Interface edits in a minibinder designed against cytidine deaminase

The target was cytidine deaminase: MPCVRRRPLQSHAHRRSLARGIVPKRRRSAASQQWRPRMDLVSAATEVRARAYAPYSRFQVGAALLGASGAVHVGCNVENAAYPEGTCAEAGAIAAMIAAGETRIAAVAVIADSPRPVPPCGGCRQKLAEFADPDTPVTLATMAGARLETTVGALLPGAFRPDDMPDT

The starting binder was: MREVREEAAARMYSADRIIRITPDLDVARRAVEEVEAFYEEKYRELVRSGSATPGELALFRGHQERGIDQLEFDLDFHRLLN

Modelled complex:
Amino acid sequence: MPCVRRRPLQSHAHRRSLARGIVPKRRRSAASQQWRPRMDLVSAATEVRARAYAPYSRFQVGAALLGASGAVHVGCNVENAAYPEGTCAEAGAIAAMIAAGETRIAAVAVIADSPRPVPPCGGCRQKLAEFADPDTPVTLATMAGARLETTVGALLPGAFRPDDMPDT
Amino acid sequence: MREVREEAAARMYSADRIIRITPDLDVARRAVEEVEAFYEEKYRELVRSGSATPGELALFRGHQERGIDQLEFDLDFHRLLN
């Protein structure tokens, strides 16, 4: 199911950025990105979410990864009667990405039907971190349209807890 | 035994969902405590009744321990996001 490059224009591509100072050379790729539609990962995550196997919680989660190649890889949660043997949506998407022959994540979207955006479980945060730089963008979405933008690095346990920061 | 395992799975996944959704750490922590209490109660019942083989008891306990460790790990991430 190849969804990449078939989407000509996204509605958010017309952001009010002042980055119009595009220099005429090849270097203008960054500004070109601003008005070229990107793959809508939330839509891909939404589609795969419907296929999740979640008989125990009825909580379906979909995930989509934008690979460094520009290809999109998707996964959904697969529950198991033995809880530790369940597989999160993000792990499924990583498995698909690796099976497609690429190892670097450029962006992540995760969606669930919840009153607020939900983060990945702790295990899936670590799995994402194996294949992504800490500043890799992550969009956490709800079926109702709420979104939270964060990064792979912000989702990890570590040295930067709110209580450890002077201004928290 | 199947019904006990399926109910246990449902309770683990319910706690997992609560941890991911609620902004209230006390609510999330109680959800984990309730799942652990459920597993302890059912383990004792299975031992007392003699209705489970030693291998089934070991799997039940192993799934409990690994599952609770996962939920506790998720509680640490709860603090980082909320």
């Amino acid at each position: 199911m190849p969804c990449v490059r078939r989407r000509p224009l996204q509605s958010h591509a017309h952001r009010r950025s002042l980055a119009r100072g595009i220099v005429p050379k090849r270097r203008r790729s960054a500004a070109s990105q601003q008005w070229r539609p990107r793959m809508d990962l939330v839509s891909a995550a939404t589609e795969v979410r419907a296929r999740a196997y979640a008989p125990y919680s009825r909580f379906q989660v979909g995930a989509a990864l934008l690979g460094a190649s520009g290809a999109v890889h998707v996964g959904c949660n697969v529950e198991n009667a033995a809880y530790p043997e369940g597989t999160c949506a993000e792990a499924g998407a990583i498995a698909a990405m690796i099976a497609a022959g690429e190892t670097r994540i450029a962006a992540v979207a995760v969606i669930a039907d919840s009153p607020r955006p939900v983060p990945p479980c702790g295990g899936c945060r670590q799995k994402l971190a194996e294949f992504a730089d800490p500043d890799t963008p992550v969009t956490l979405a709800t079926m109702a349209g709420a979104r939270l933008e964060t990064t792979v690095g912000a989702l990890l346990p570590g040295a930067f807890r709110p209580d450890d920061m002077p201004d928290t | 035994m199947r019904e006990v395992r399926e109910e246990a799975a449902a309770r683990m996944y319910s706690a997992d969902r609560i941890i991911r959704i609620t902004p209230d750490l006390d609510v999330a922590r109680r959800a984990v405590e309730e799942v652990e209490a459920f597993y302890e109660e059912k383990y004792r019942e299975l031992v007392r009744s003699g209705s489970a083989t030693p291998g089934e008891l070991a799997l039940f306990r192993g799934h409990q321990e690994r599952g609770i460790d996962q939920l506790e790990f998720d509680l640490d991430f709860h603090r980082l996001l909320n």

All structures and outcomes were computed, with each verdict drawn from a predicted complex rather than a laboratory measurement.

Trial 1 changed binder Met12 to Trp, Tyr13 to Ile and Phe73 to Tyr, and predicted binding was greatly reduced. In the starting binder, Met12 and Tyr13 of the first helix both lay against target Tyr83, and Tyr13 also reached target Tyr56, Ser57, Glu79 and Asn80. The variant could not be placed reliably, so the loss of that well-surrounded ring was only a plausible cause.

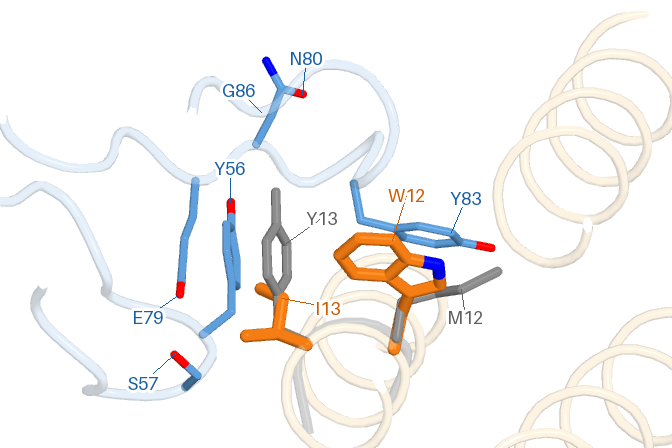
Binder Tyr13 to Ile and Met12 to Trp, with old side chains in gray, new ones in orange, and target residues including Tyr56 and Tyr83 in blue. These views use one predicted model apiece and draw its polar contacts as dashes; the text counts only contacts that most of the models share.

In trial 2, binder Met12 to Leu, Tyr13 to Phe and Pro23 to Ala were disfavored by the calculation. Leu12 still met target Tyr83, and binder loop position 23 remained marginal to the interface. Phe13 preserved the ring packing but lacked the hydroxyl that had hydrogen bonded to the backbone of target Asn80, which may have contributed to the decline.

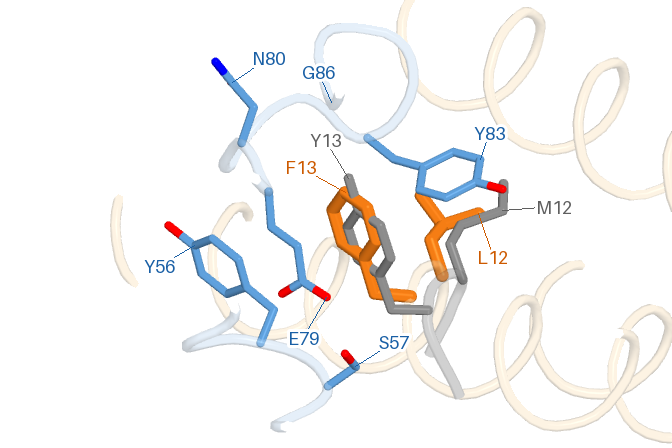
Binder Tyr13 to Phe and Met12 to Leu beside target Tyr56, Asn80 and Tyr83.

Trial 3 changed binder Arg5, Ile21 and Gln70 each to Met, and predicted affinity increased. Arg5 had only grazed target Ala81, whereas Met5 settled against target Ala81 and Ala82. In the third helix, Met70 kept the contact with target Tyr83 and added Pro84, while Met21 retained the contacts with target Arg116 and Val118. Flexible nonpolar chains probably suited the hydrophobic patch better than polar ones, although no edit was tested alone and binder Asp16 lost its hydrogen bond to target Tyr83. This variant became the current lead.

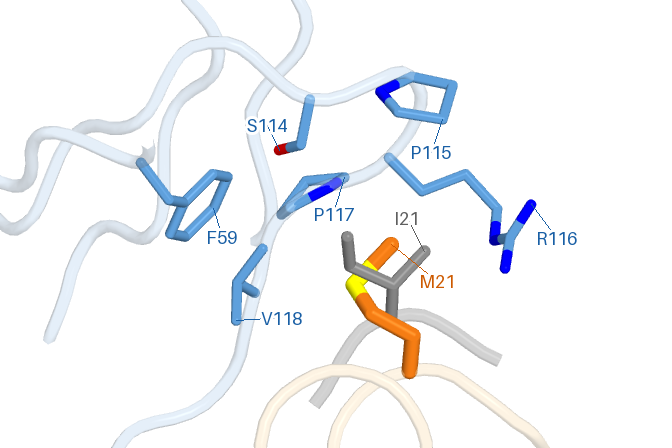
Binder Ile21 to Met near target Pro115, Arg116 and Val118.

Trial 4 combined binder Ala9 to Tyr, Tyr13 to Trp and Asp16 to Ile, and was predicted to destabilize the complex severely. Ala9 had fitted against target Tyr56 and Ala81, one helical turn from binder Tyr13. Enlarging both residues may have crowded this surface, but no dependable binding geometry emerged to confirm it.

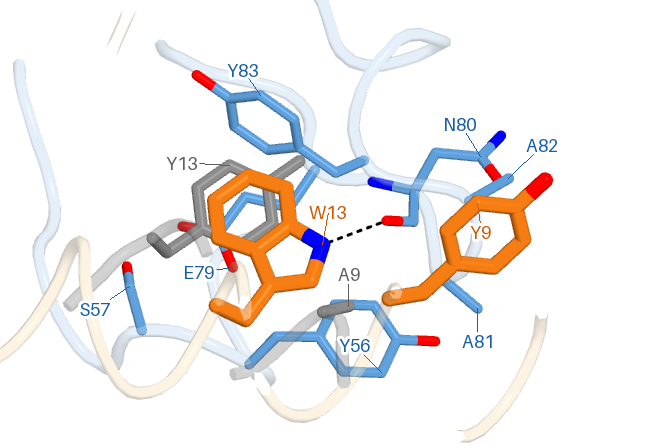
Binder Tyr13 to Trp and Ala9 to Tyr with target Tyr56, Ala81 and Tyr83.

With binder Asp74 to Glu, Phe77 to Trp and Leu81 to Thr, trial 5 was predicted to bind worse than the current lead. Glu74 maintained the hydrogen bond to the backbone of target Gly122. However, Trp77 lacked the phenylalanine's contact with target Arg125, and the shorter Thr81 gave up the leucine's contact with target Pro157. Looser packing at the end of the third helix was a possible explanation.

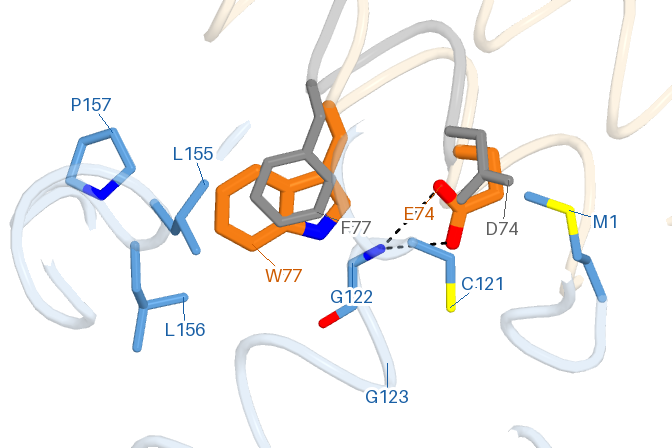
Binder Phe77 to Trp and Asp74 to Glu near target Cys121, Gly122 and Leu156.

Trial 6 changed binder Ala10 to Arg, Leu71 to Tyr and Leu81 to Phe, and predicted affinity decreased sharply. Arg10 remained against target Tyr56, Tyr71 engaged target Tyr83 more fully, and Phe81 reached target Arg125 and Leu155 as well as Pro157. These contacts did not explain the loss.

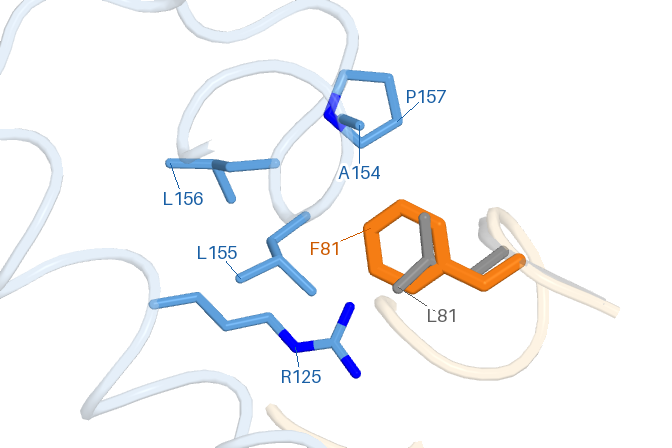
Binder Leu81 to Phe near target Arg125, Leu155 and Pro157, with the old binder overlaid on the new pose.

In trial 7, binder Tyr13 to Phe, Arg17 to His and Leu81 to Tyr reduced predicted binding. His17 stayed on target Phe59, and Tyr81 gained a hydrogen bond to the backbone of target Pro157. The binder shifted, however, and Phe13 lost the bond to target Asn80 along with packing against target Tyr56 and Ser57. As in trial 2, this suggested that the tyrosine hydroxyl helped anchor the first helix.

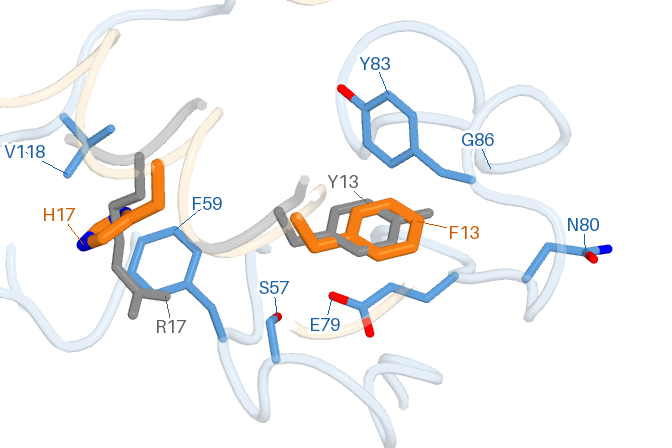
Binder Tyr13 to Phe and Arg17 to His beside target Phe59, Asn80 and Tyr83.

Trial 8 introduced binder Arg17 to Tyr, His63 to Asn and Leu80 to Val, and was favored by the calculation. Tyr17 took the arginine's place against target Phe59, where an aromatic partner may have fitted better. Asn63 touched target Pro84 in addition to Ala82, and Val80 held the contact with target Pro157. The gain could not be assigned to one edit, and all three passed into the current lead.

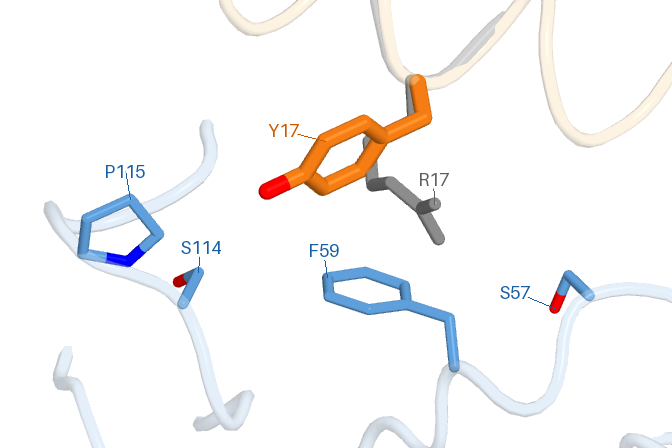
Binder Arg17 to Tyr near target Ser57, Phe59 and Pro115.

Trial 9 changed binder Ala10 to Arg, Asp16 to Glu and Phe73 to Tyr, leaving predicted binding essentially unchanged. The longer Glu16 formed a hydrogen bond to target Tyr83, and Tyr73 formed one to target Gln126 while losing touch with target Gly123. Such bonds replace bonds to water and may have brought little net benefit. Arg10, still on target Tyr56, appeared tolerable, which cast suspicion on the aromatic edits of trial 6. The current lead was retained.

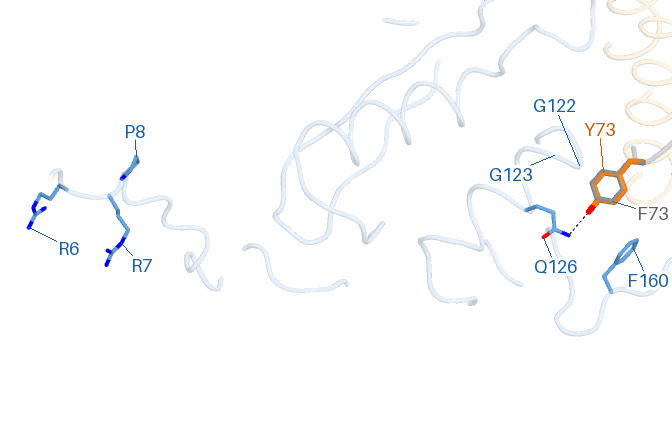
Binder Phe73 to Tyr with target Gly122, Gly123 and Gln126.

In trial 10, binder Ala9 to Phe, Tyr17 to Met and Asn63 to Met were strongly disfavored by the calculation. The binder moved, and Phe9 occupied the site formed by target Tyr56, Ser57, Glu79 and Tyr83. Binder Tyr13, its previous occupant, slid toward target Phe59, and Met17 lay on target Val118 instead. A large ring at position 9 thus appeared to compete with Tyr13, consistent with trial 4.

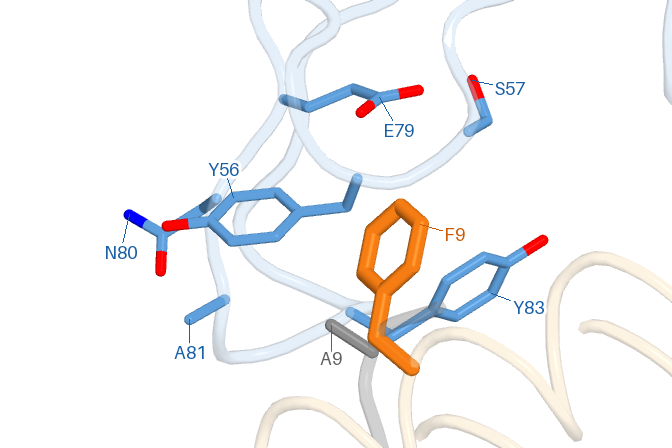
Binder Ala9 to Phe among target Tyr56, Ser57, Glu79 and Tyr83.

Trial 11 changed binder Asp69 to Ala, Asp76 to Tyr and Val80 to Glu, and predicted affinity stayed about level. Positions 69 and 76 made no lasting contact with the target before or after, and Glu80 rested on target Pro157 as valine had. That contact apparently did not require a wholly nonpolar residue. None of the edits was kept.

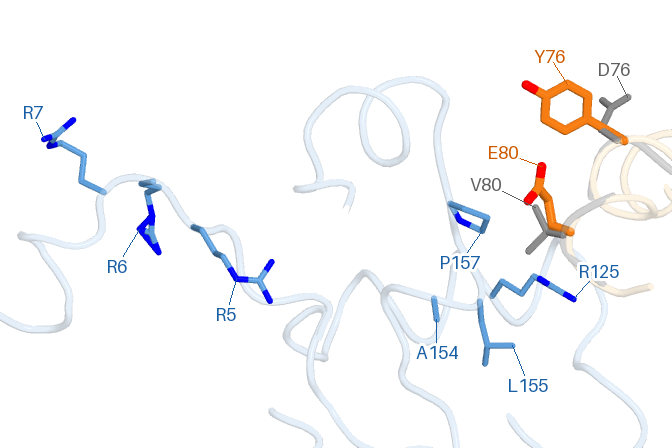
Binder Val80 to Glu and Asp76 to Tyr, shown with target Arg125 and Pro157.

Trial 12 combined binder Glu36 to Asn, Glu41 to Gln and Leu81 to Asp, and was predicted to stabilize the complex. Leu81 had simply leaned on target Arg125, whereas Asp81 formed a salt bridge with it and also met target Pro119. This charge pairing was the likeliest source of the gain, since the other edits lay in the second helix, off the interface, although their contribution was not excluded. The variant became the current lead.

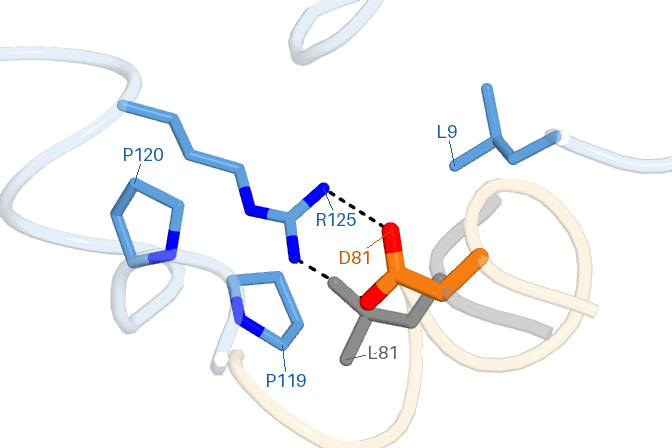
Binder Leu81 to Asp beside target Pro119 and Arg125.

Trial 13 changed binder Met12 to Glu, Arg66 to Ser and Phe77 to Tyr, and the variant was predicted to bind far worse. Ser66 still touched target Pro84 but could not replace the arginine's salt bridge to target Glu85. Glu12 put a charge against target Tyr83, and Tyr77 lost the contact with target Phe160. Any of these could have contributed.

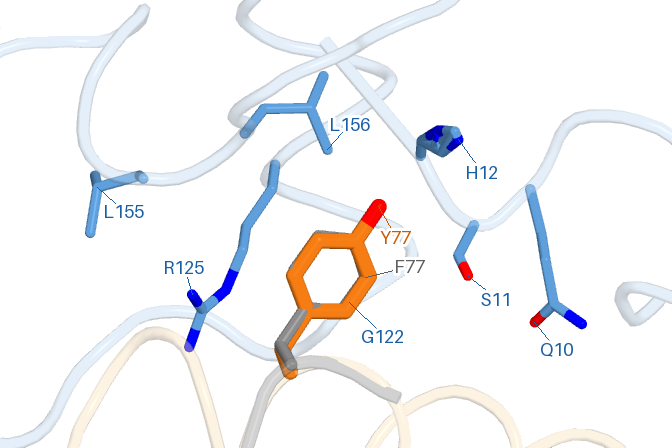
Binder Phe77 to Tyr near target Gly122, Arg125 and Leu156.

In trial 14, binder Asp16 to Met, Tyr17 to Ile and Phe73 to Ser made no clear difference to predicted binding. Met16 remained peripheral, Ile17 kept the contact with target Phe59, and binder Met21 also moved against that ring. Ser73 no longer reached target Gly122 or Gly123. Neither position 17 nor 73 therefore seemed to require an aromatic residue, and the current lead stood.

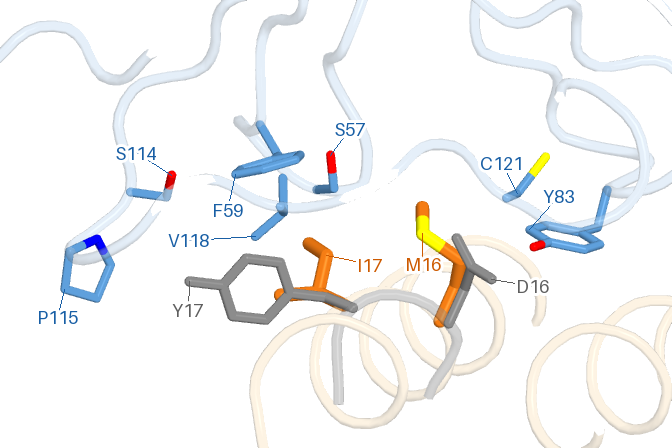
Binder Tyr17 to Ile and Asp16 to Met with target Phe59, Tyr83 and Val118.

Trial 15 changed binder Met12 to Trp, Arg66 to Tyr and Gly67 to Tyr, and predicted affinity decreased steeply. All three original residues had sat close to target Tyr83 or Pro84. The variant had no trustworthy placement, so crowding of this patch and removal of the charge that paired with target Glu85 remained inferences.

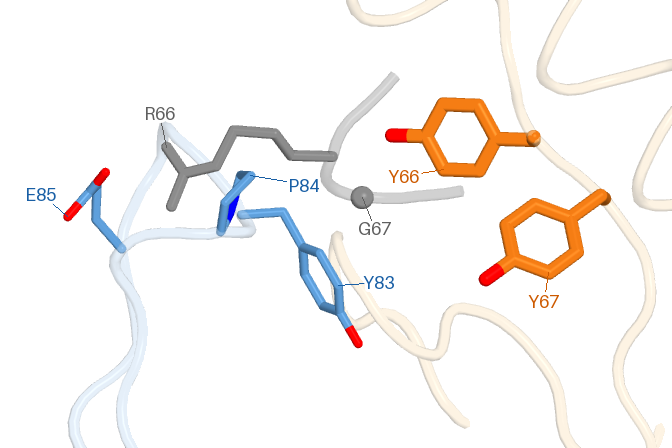
Binder Gly67 to Tyr and Arg66 to Tyr near target Tyr83, Pro84 and Glu85, with the variant overlaid on the earlier pose.

In trial 16, binder Arg66 to Tyr, Val80 to Lys and Asp81 to Asn greatly reduced predicted binding. The salt bridges to target Glu85 and Arg125 both disappeared, Lys80 left target Pro157, and the binder shifted. Asparagine resembles aspartate in size but is neutral, so the result fitted a role for charge at position 81 without isolating it.

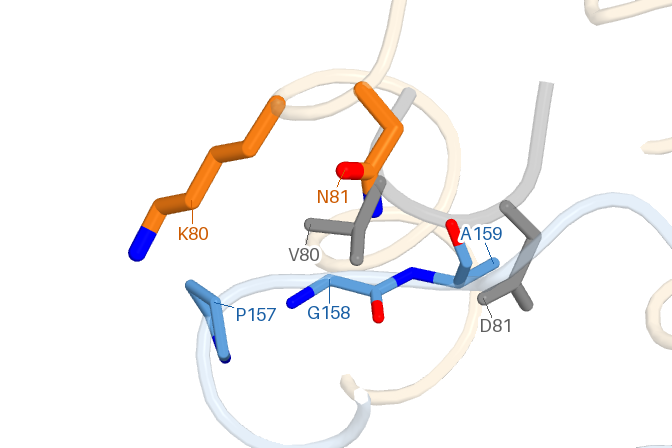
Binder Asp81 to Asn and Val80 to Lys near target Pro157 and Gly158, with the old binder overlaid on the new pose.

Trial 17 introduced binder Tyr17 to Leu, Arg20 to Met and Met70 to Leu, and was heavily disfavored by the calculation. Arg20 had extended along target Val118, Pro119 and Cys121 and hydrogen bonded to the Pro119 backbone. A methionine side chain cannot donate that bond, but the modelled complex was too uncertain to separate this from changed packing by the two leucines.

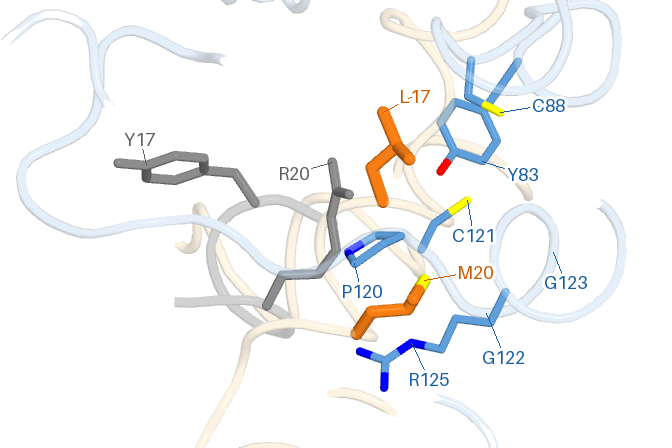
Binder Arg20 to Met and Tyr17 to Leu with target Pro120 and Cys121, the variant being overlaid on the earlier pose.

Trial 18 changed binder Glu6 to Asp, Tyr13 to Lys and Asp74 to Leu, and was predicted to destabilize the complex greatly. The edits shortened a residue touching target Tyr56, removed the ring beside target Tyr83, and eliminated the carboxylate bonded to the backbone of target Gly122. Both contacting helices may have lost an anchor, although the variant yielded no reliable pose.

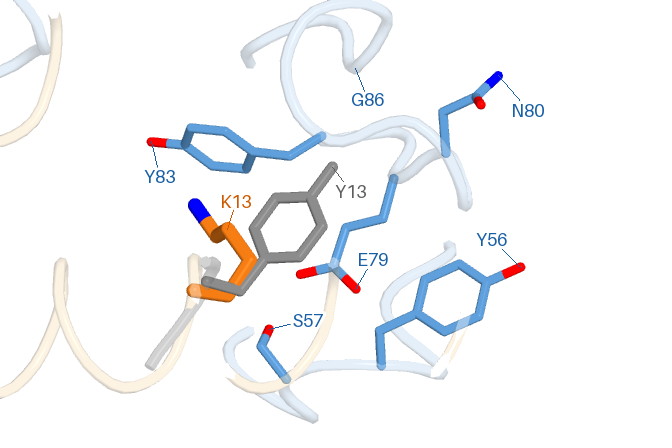
Binder Tyr13 to Lys beside target Tyr56, Glu79, Asn80 and Tyr83.

The best design overall came from trial 12 and also carried the edits of trials 3 and 8. It was predicted to bind far better than the starting binder.

Its sequence was: MREVMEEAAARMYSADYIIRMTPDLDVARRAVEEVNAFYEQKYRELVRSGSATPGELALFRGNQERGIDMLEFDLDFHRVDN

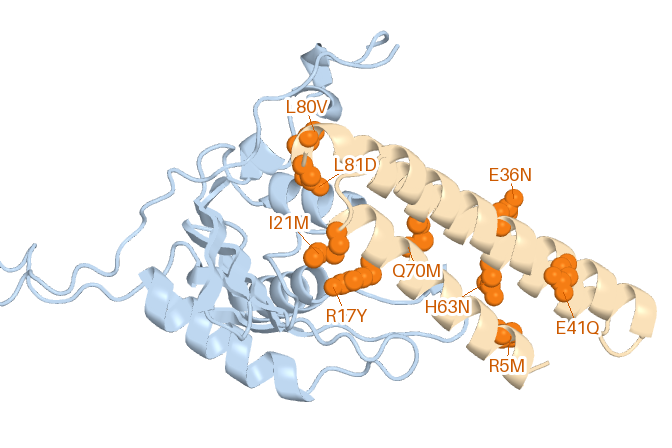
The final complex, with the target in pale blue, the binder in pale orange and side chains that differ from the start as orange spheres.

Taken together, the predictions favored a binder that engaged the target through its first and third helices, though the grouped edits left each residue's role an inference. On the first helix, they favored Tyr13, with its ring against target Tyr56 and Tyr83 and its hydroxyl bonded to target Asn80; every variant that replaced it was disfavored. Around it, the preferred designs had a small residue at position 9, methionine at 5, 12 and 21, tyrosine or isoleucine at 17 against target Phe59, and Arg20 bonded to target Pro119.

On the third helix, the predictions favored Asn63 and Met70 near target Pro84, Asp74 at the backbone of target Gly122, and Phe77 against target Leu156 and Phe160. They also favored complementary charges, with binder Arg66 facing target Glu85 and binder Asp81 facing target Arg125. Binder positions 10, 16, 73 and 80 tolerated some variation. The calculation disfavored variants that put large rings at binder positions 9, 12, 67, 71 or 81 or broke either salt bridge, and added contacts alone did not ensure better predicted binding.